Biochemist: The target is a DUF1330 domain-containing protein from Mesorhizobium, and the binder is a nanobody.

Target sequence: MHLFQILLPRADNDGRPFEREAFDRVKEELAARFDGVTAYLQAPAEGLWQKGADSAIDEIVIFEVMAEEVDLSDWCARRSELERRFRQDRVIIRYMPMALV

Starting nanobody: EVQLVESGGGLVKPGGSLRLSCAASGFTLSTYDMAWFRQAPGKEREFVSAIYIKGNTLYADSVKGRFTISRDNAKNSLYLQMNSLRAEDTAVYYCAASWAGLTDDSIDYWGQGTLVTVSS

Backbone model:
């Protein structure tokens, strides 16, 4: 069993937040193909901010899915499509083995 | 040889209903994520609704509760039932198919569009 994390920016390169619909689409696409789709917002902790801490540019949306197998060619294709969709030079997709109780 | 052909558009009064159809040929519709988009005059094309390969659905907030997307795999067809129509629903409606991602840049096949006009 493997846990996959997809890290997407909350805002475009101009600092404008993506619409909620953009993330709803990612969620439903993943739900159609994987189990256990969860999404959460990761923001810098308050009190550790220097400059720009409250802007949507610093926030990321993390999607987590579980899969038995690691199909790297499929994940590389998904990463490339997400890079185009979210206009990013690099989208991080990472995975780790996991055990369920 | 791949085609998506929409039908069922027309003129309807506010509060009325319309059912759009999209017949697919040259591919098996159920192996793609399917969607409806629309474009009003002078506006960018916008997402309306999707049905994904597992059958899960998504709706734009502006149509949620009024529109219902469905498909019939035996007829290789996609449908959009539009109820409680409003003037702001006036647009050309497009059927779309994609392997992954339902944005203008990620759509593999587009239909030609069918016009829906909501007017008194």

What does the site look like?

Structural biologist: It is mostly helical and highly charged. One stretch of the target runs from Glu21 to Arg33 and into a loop, and another from Ala77 to Arg85. Numbering is sequential along each chain, with no antibody scheme. All structures and binding effects here are computed, not measured.

Biochemist: Take W99K with G101L, in CDR3. Trp99 packs against the target's Ala77 and hydrogen-bonds through its backbone to Arg33, while Gly101 grazes the target's Glu29, Glu81 and Arg85. What happens?

Structural biologist: The predicted effect is negative, so the starting design remains the parent, the one we build on. The variant has no reliable pose, and this pair alone cannot show which mutation is responsible.

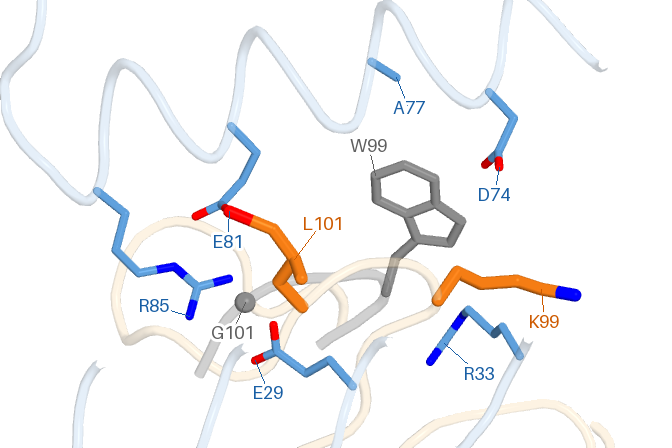
W99K and G101L, with old side chains gray, new ones orange, and target Glu29, Arg33, Ala77, Glu81 and Arg85 blue. Throughout, dashed lines are the polar contacts of just the one model drawn; the description keeps to bonds found in a majority of the models.

Biochemist: What about Y52R? In CDR2, Tyr52 lies against the target's Glu28, Glu29 and Ala32.

Structural biologist: Predicted affinity is far lower, with no dependable pose. Arginine might seem suited to two glutamates, but the ring's broad packing surface probably matters more than a complementary charge.

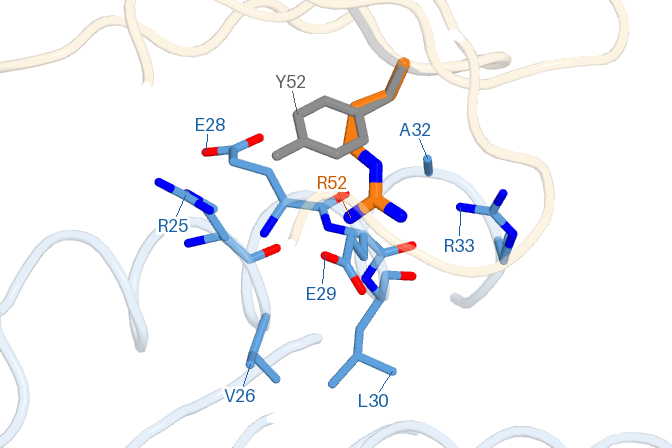
Y52R laid onto the parent's pose, near target Glu28, Glu29 and Ala32.

Biochemist: Ala100 in CDR3 only brushes the target's Glu81. How does A100V fare?

Structural biologist: It comes out ahead in the prediction and becomes the parent. Valine packs against the target's Ala77, Arg78 and Glu81, probably filling spare room, since even charged residues offer carbon stems for packing. The binder's Trp99 and Thr103 also gain hydrogen bonds to target Asp74 and Glu81, respectively.

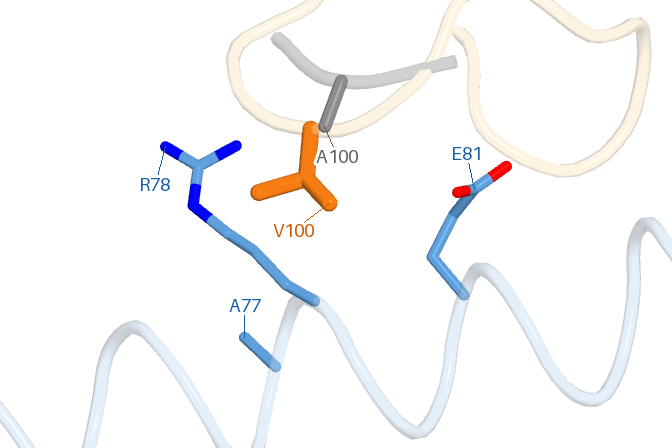
A100V beside target Ala77, Arg78 and Glu81.

Biochemist: So Trp99 now bonds to the target's Asp74 as well as Arg33. What does W99D do?

Structural biologist: It is predicted to strengthen binding and is carried forward. Asp99 keeps the backbone bond to target Arg33 and loses the bond to Asp74, so the contacts don't explain the gain. Shedding a bulky ring may let the loop settle.

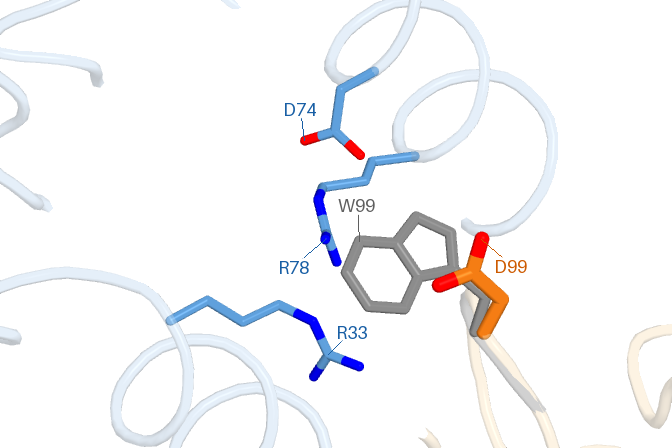
W99D with target Arg33, Asp74 and Arg78.

Biochemist: Asn56 in CDR2 hydrogen-bonds to both the backbone and side chain of the target's Glu28. And N56Y?

Structural biologist: That brings a large predicted loss, and the binder cannot be placed with confidence. A big ring probably cannot reproduce the compact amide's fit against the helix.

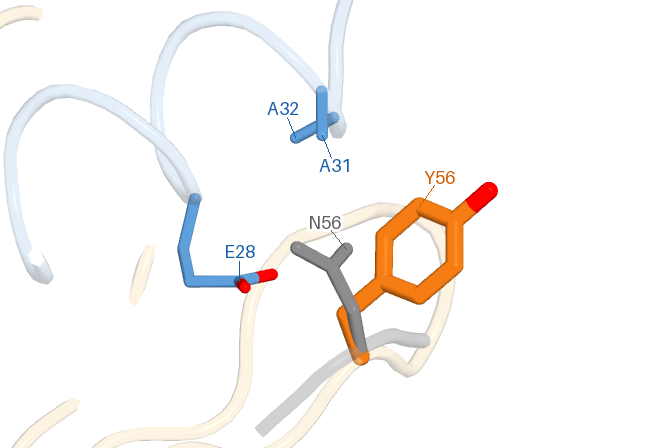
N56Y near target Glu28, Ala31 and Ala32.

Biochemist: Asp105 in CDR3 has no consistent contact with the target. What comes of D105E?

Structural biologist: The prediction is essentially unchanged, and the parent stays. Glutamate finds no lasting partner either, so the same charge on a longer arm seems to add nothing.

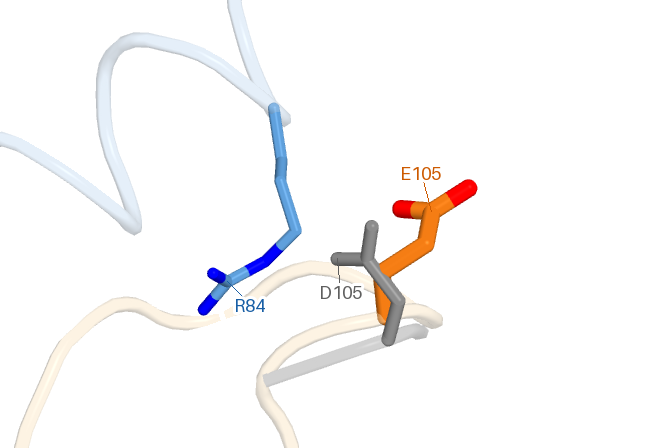
D105E with target Arg84.

Biochemist: How about G101D, where the binder's glycine skims the target's Glu29, Glu81 and Arg85?

Structural biologist: It falls far behind in the prediction. Aspartate forms a salt bridge with Arg85 but presses against both glutamates. The binder's Ile53 also loses its packing on target Arg33, as does Val100 on target Arg78 and Glu81. Repulsion and crowding probably outweigh the one favorable pair.

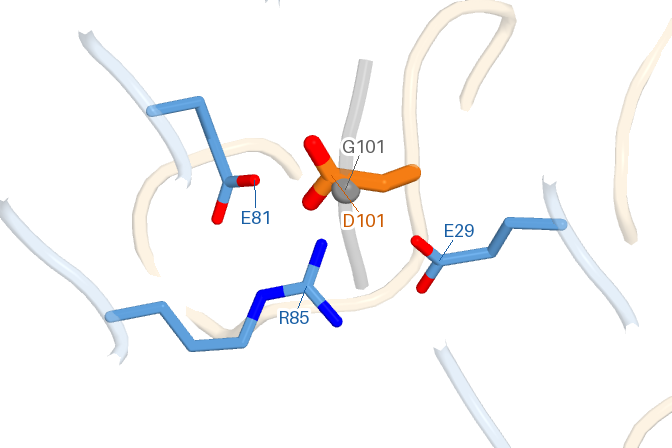
G101D among target Glu29, Glu81 and Arg85.

Biochemist: Consider N56M with T57A, in CDR2. Asn56 has its two bonds to the target's Glu28, which Thr57 hardly reaches.

Structural biologist: The predicted effect is strongly negative, and no trustworthy pose emerges. Flexible methionine may be a poor substitute for the amide, but its effect cannot be separated from that of T57A.

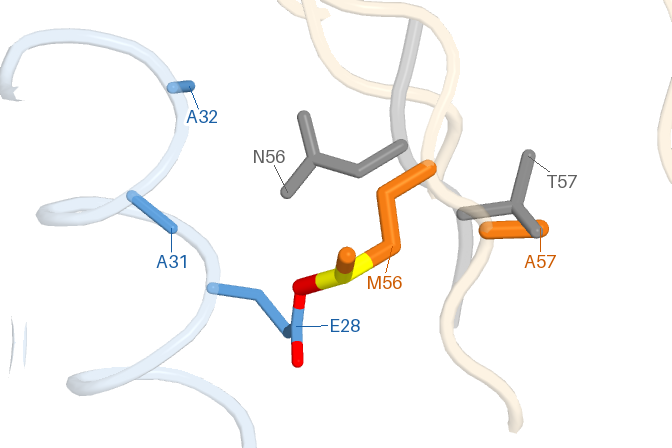
N56M and T57A near target Glu28, Ala31 and Ala32.

Biochemist: What about L58Y with S106F? Leu58 in CDR2 rests on the target's Asp24, Arg25 and Glu28, and Ser106 in CDR3 on its Glu81.

Structural biologist: Predicted affinity is higher, and both mutations join the parent. Tyr58 keeps leucine's contacts, hydrogen-bonds to target Asp24 and reaches Glu21, which the binder's Phe47 lets go. Phe106 covers target Ser80, Glu81 and Arg84. The binder's Thr103 adds packing on the latter two and a backbone bond to Glu81. Both rings plausibly bury more helix surface, though this variant cannot divide the credit.

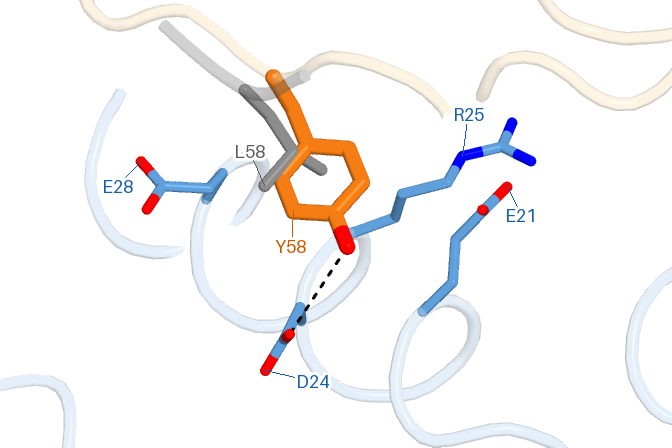
L58Y with target Glu21, Asp24, Arg25 and Glu28.

Biochemist: In this parent, the backbone of Asp99 bonds to the target's Arg33 and Arg78. What if D99K reverses its charge?

Structural biologist: The two come out about level in the prediction, so aspartate stays. Lysine retains only the backbone bond to Arg33. That suggests the earlier predicted gain here owes more to removing tryptophan than to adding negative charge.

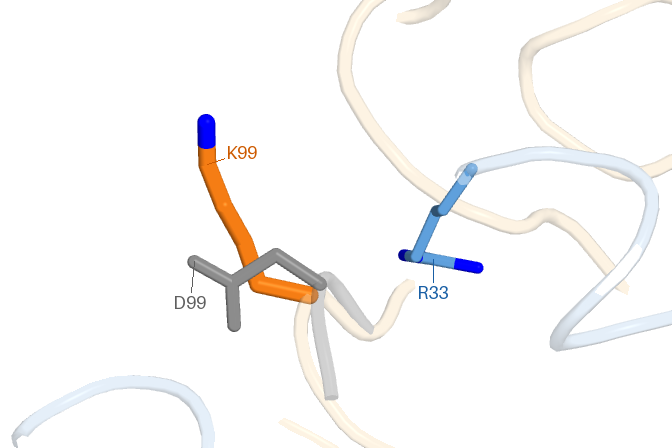
D99K beside target Arg33.

Biochemist: Ile53 in CDR2 sits against the target's Ala32 and Arg33. How does I53F do?

Structural biologist: It is predicted to weaken binding greatly, leaving no convincing pose. The space at this helix end may accept a branched aliphatic group but not a longer, rigid ring.

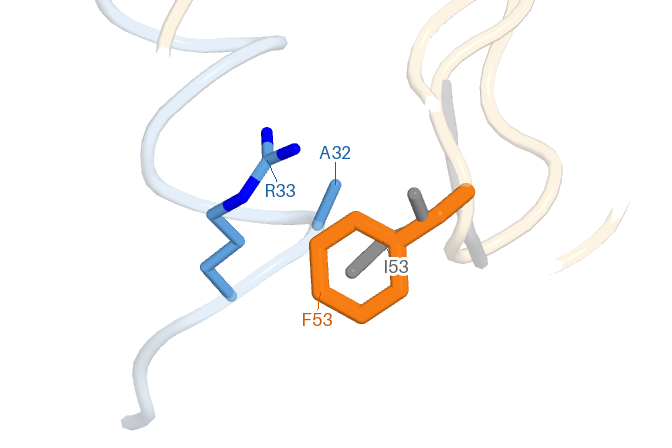
I53F laid onto the parent's pose, with target Ala32 and Arg33.

Biochemist: And G101L by itself, at the glycine lying lightly against the target's Glu29, Glu81 and Arg85?

Structural biologist: The predicted loss is large, with no reliable placement. Since both aspartate and leucine fare badly, there is probably little room, or the loop needs glycine's backbone freedom. This mutation could also account for the result when paired with W99K, although that parent differs.

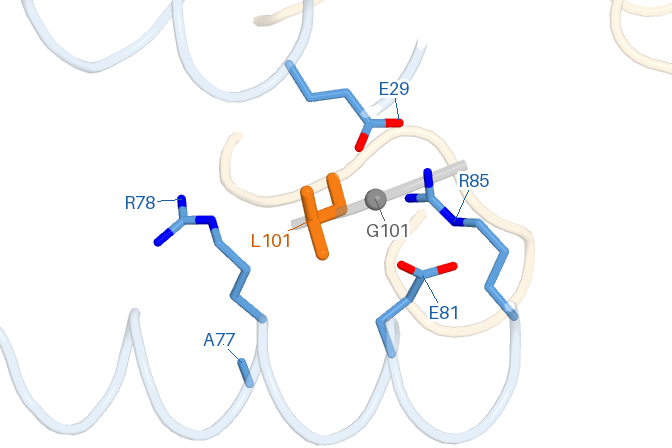
G101L with target Glu29, Ala77, Arg78, Glu81 and Arg85.

Biochemist: What does N56L do, given asparagine's two bonds to the target's Glu28?

Structural biologist: Predicted affinity is about the same, and the parent keeps Asn56. Leucine packs on Glu28 and bonds to it through its own backbone. The interface shifts: the binder's Tyr52 trades target Ala32 for packing and a hydrogen bond with Arg25. The binder's Phe47 and Ile53 lose their packing on target Arg25 and Arg33, and its Asp33 nears the like-charged target Glu29. Leucine resembles asparagine in size and branching, which may permit this alternative fit.

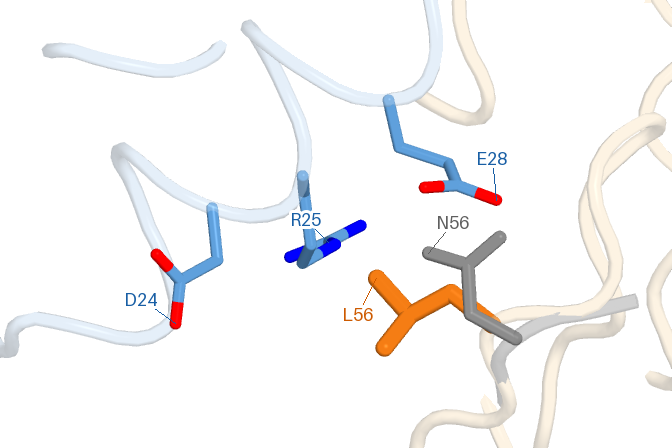
N56L with the parent laid onto the variant's pose, near target Asp24, Arg25 and Glu28.

Biochemist: And N56S, replacing that same doubly bonded asparagine?

Structural biologist: Its predicted effect is strongly negative. Serine bonds to the side chain of target Glu28 but misses the backbone. It is probably too short to supply either asparagine's second bond or leucine's packing, so shape seems to count for more than polarity alone.

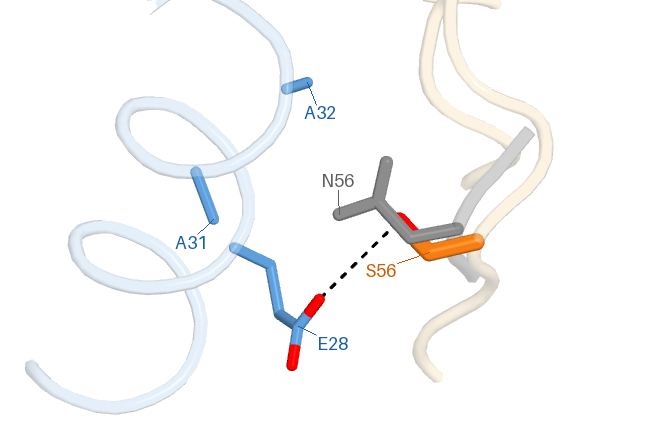
N56S near target Glu28, Ala31 and Ala32.

Biochemist: The binder's Tyr58 spans target Glu21, Asp24, Arg25 and Glu28, with a hydrogen bond to Asp24. What about Y58E?

Structural biologist: It comes out far behind in the prediction, and its pose is uncertain. The likely trouble is that it removes a packing surface while placing a negative charge among three acidic residues.

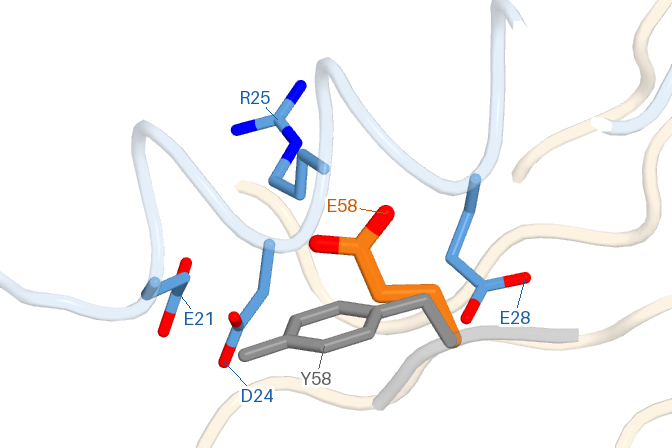
Y58E laid onto the parent's pose, with target Glu21, Asp24, Arg25 and Glu28.

Biochemist: Suppose D99K comes with F106T. Asp99 has its backbone bonds to target Arg33 and Arg78, and Phe106 covers target Ser80, Glu81 and Arg84.

Structural biologist: The pair is predicted to weaken binding. Lys99 keeps the Arg33 bond, Thr106 reaches only Glu81, and the binder's Thr103 loses its backbone bond to Glu81 and its packing on Glu81 and Arg84. Because D99K alone is about neutral, the missing ring is the likely cause.

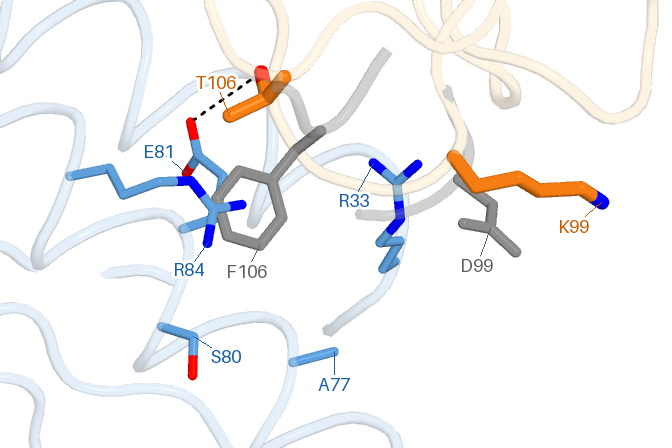
D99K and F106T with target Arg33, Ser80, Glu81 and Arg84.

Biochemist: The binder's Val100 now packs on target Ala77 and Glu81, and its backbone bonds to Arg78. What does V100Q give?

Structural biologist: There is no clear predicted change, so valine stays. Glutamine packs on target Ala77 and Arg78 and bonds to both the backbone and side chain of Asp74, while the binder's Asp99 loses its bond to target Arg33. These changes appear to cancel.

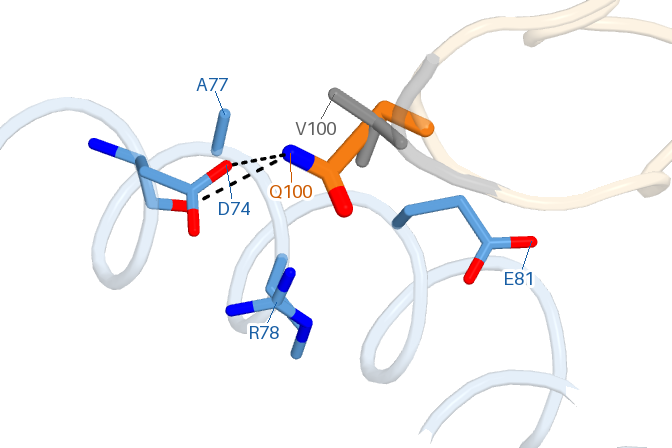
V100Q with target Asp74, Ala77, Arg78 and Glu81.

Biochemist: Which variant ranks highest overall?

Structural biologist: The one carrying L58Y, W99D, A100V and S106F. It comes out far ahead of the start in the prediction, with a confidently modelled interface.

Its sequence is: EVQLVESGGGLVKPGGSLRLSCAASGFTLSTYDMAWFRQAPGKEREFVSAIYIKGNTYYADSVKGRFTISRDNAKNSLYLQMNSLRAEDTAVYYCAASDVGLTDDFIDYWGQGTLVTVSS

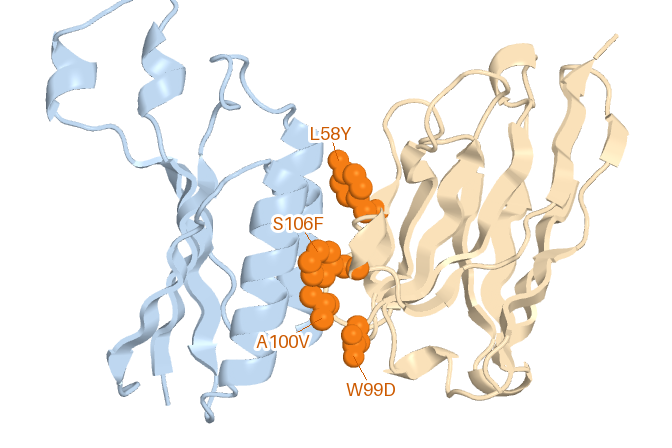
The whole final complex, with the target pale blue, the binder pale orange, and the side chains from L58Y, W99D, A100V and S106F as orange spheres.

Biochemist: So what does this target want from a binder?

Structural biologist: Despite its charged surface, the predictions mostly favor well-fitted packing. Along the target's Glu21 to Arg33 stretch, that means tyrosines at binder positions 52 and 58, isoleucine at 53, and asparagine or the similarly shaped leucine at 56. Against the Ala77 to Arg85 stretch, they favor more than alanine at binder position 100, either valine or glutamine, with glycine at 101 and an aromatic ring at 106. Position 99 bonds through its backbone and accepts either charge.

The best model also has the binder's Thr103 bonded to target Glu81, and salt bridges from binder Asp33 and Asp105 to target Arg33 and Arg84, though no variant isolates their worth. The predictions argue against arginine at binder position 52, rings at 53 or 56, serine at 56, an acid at 58, tryptophan at 99, and replacing the glycine at 101.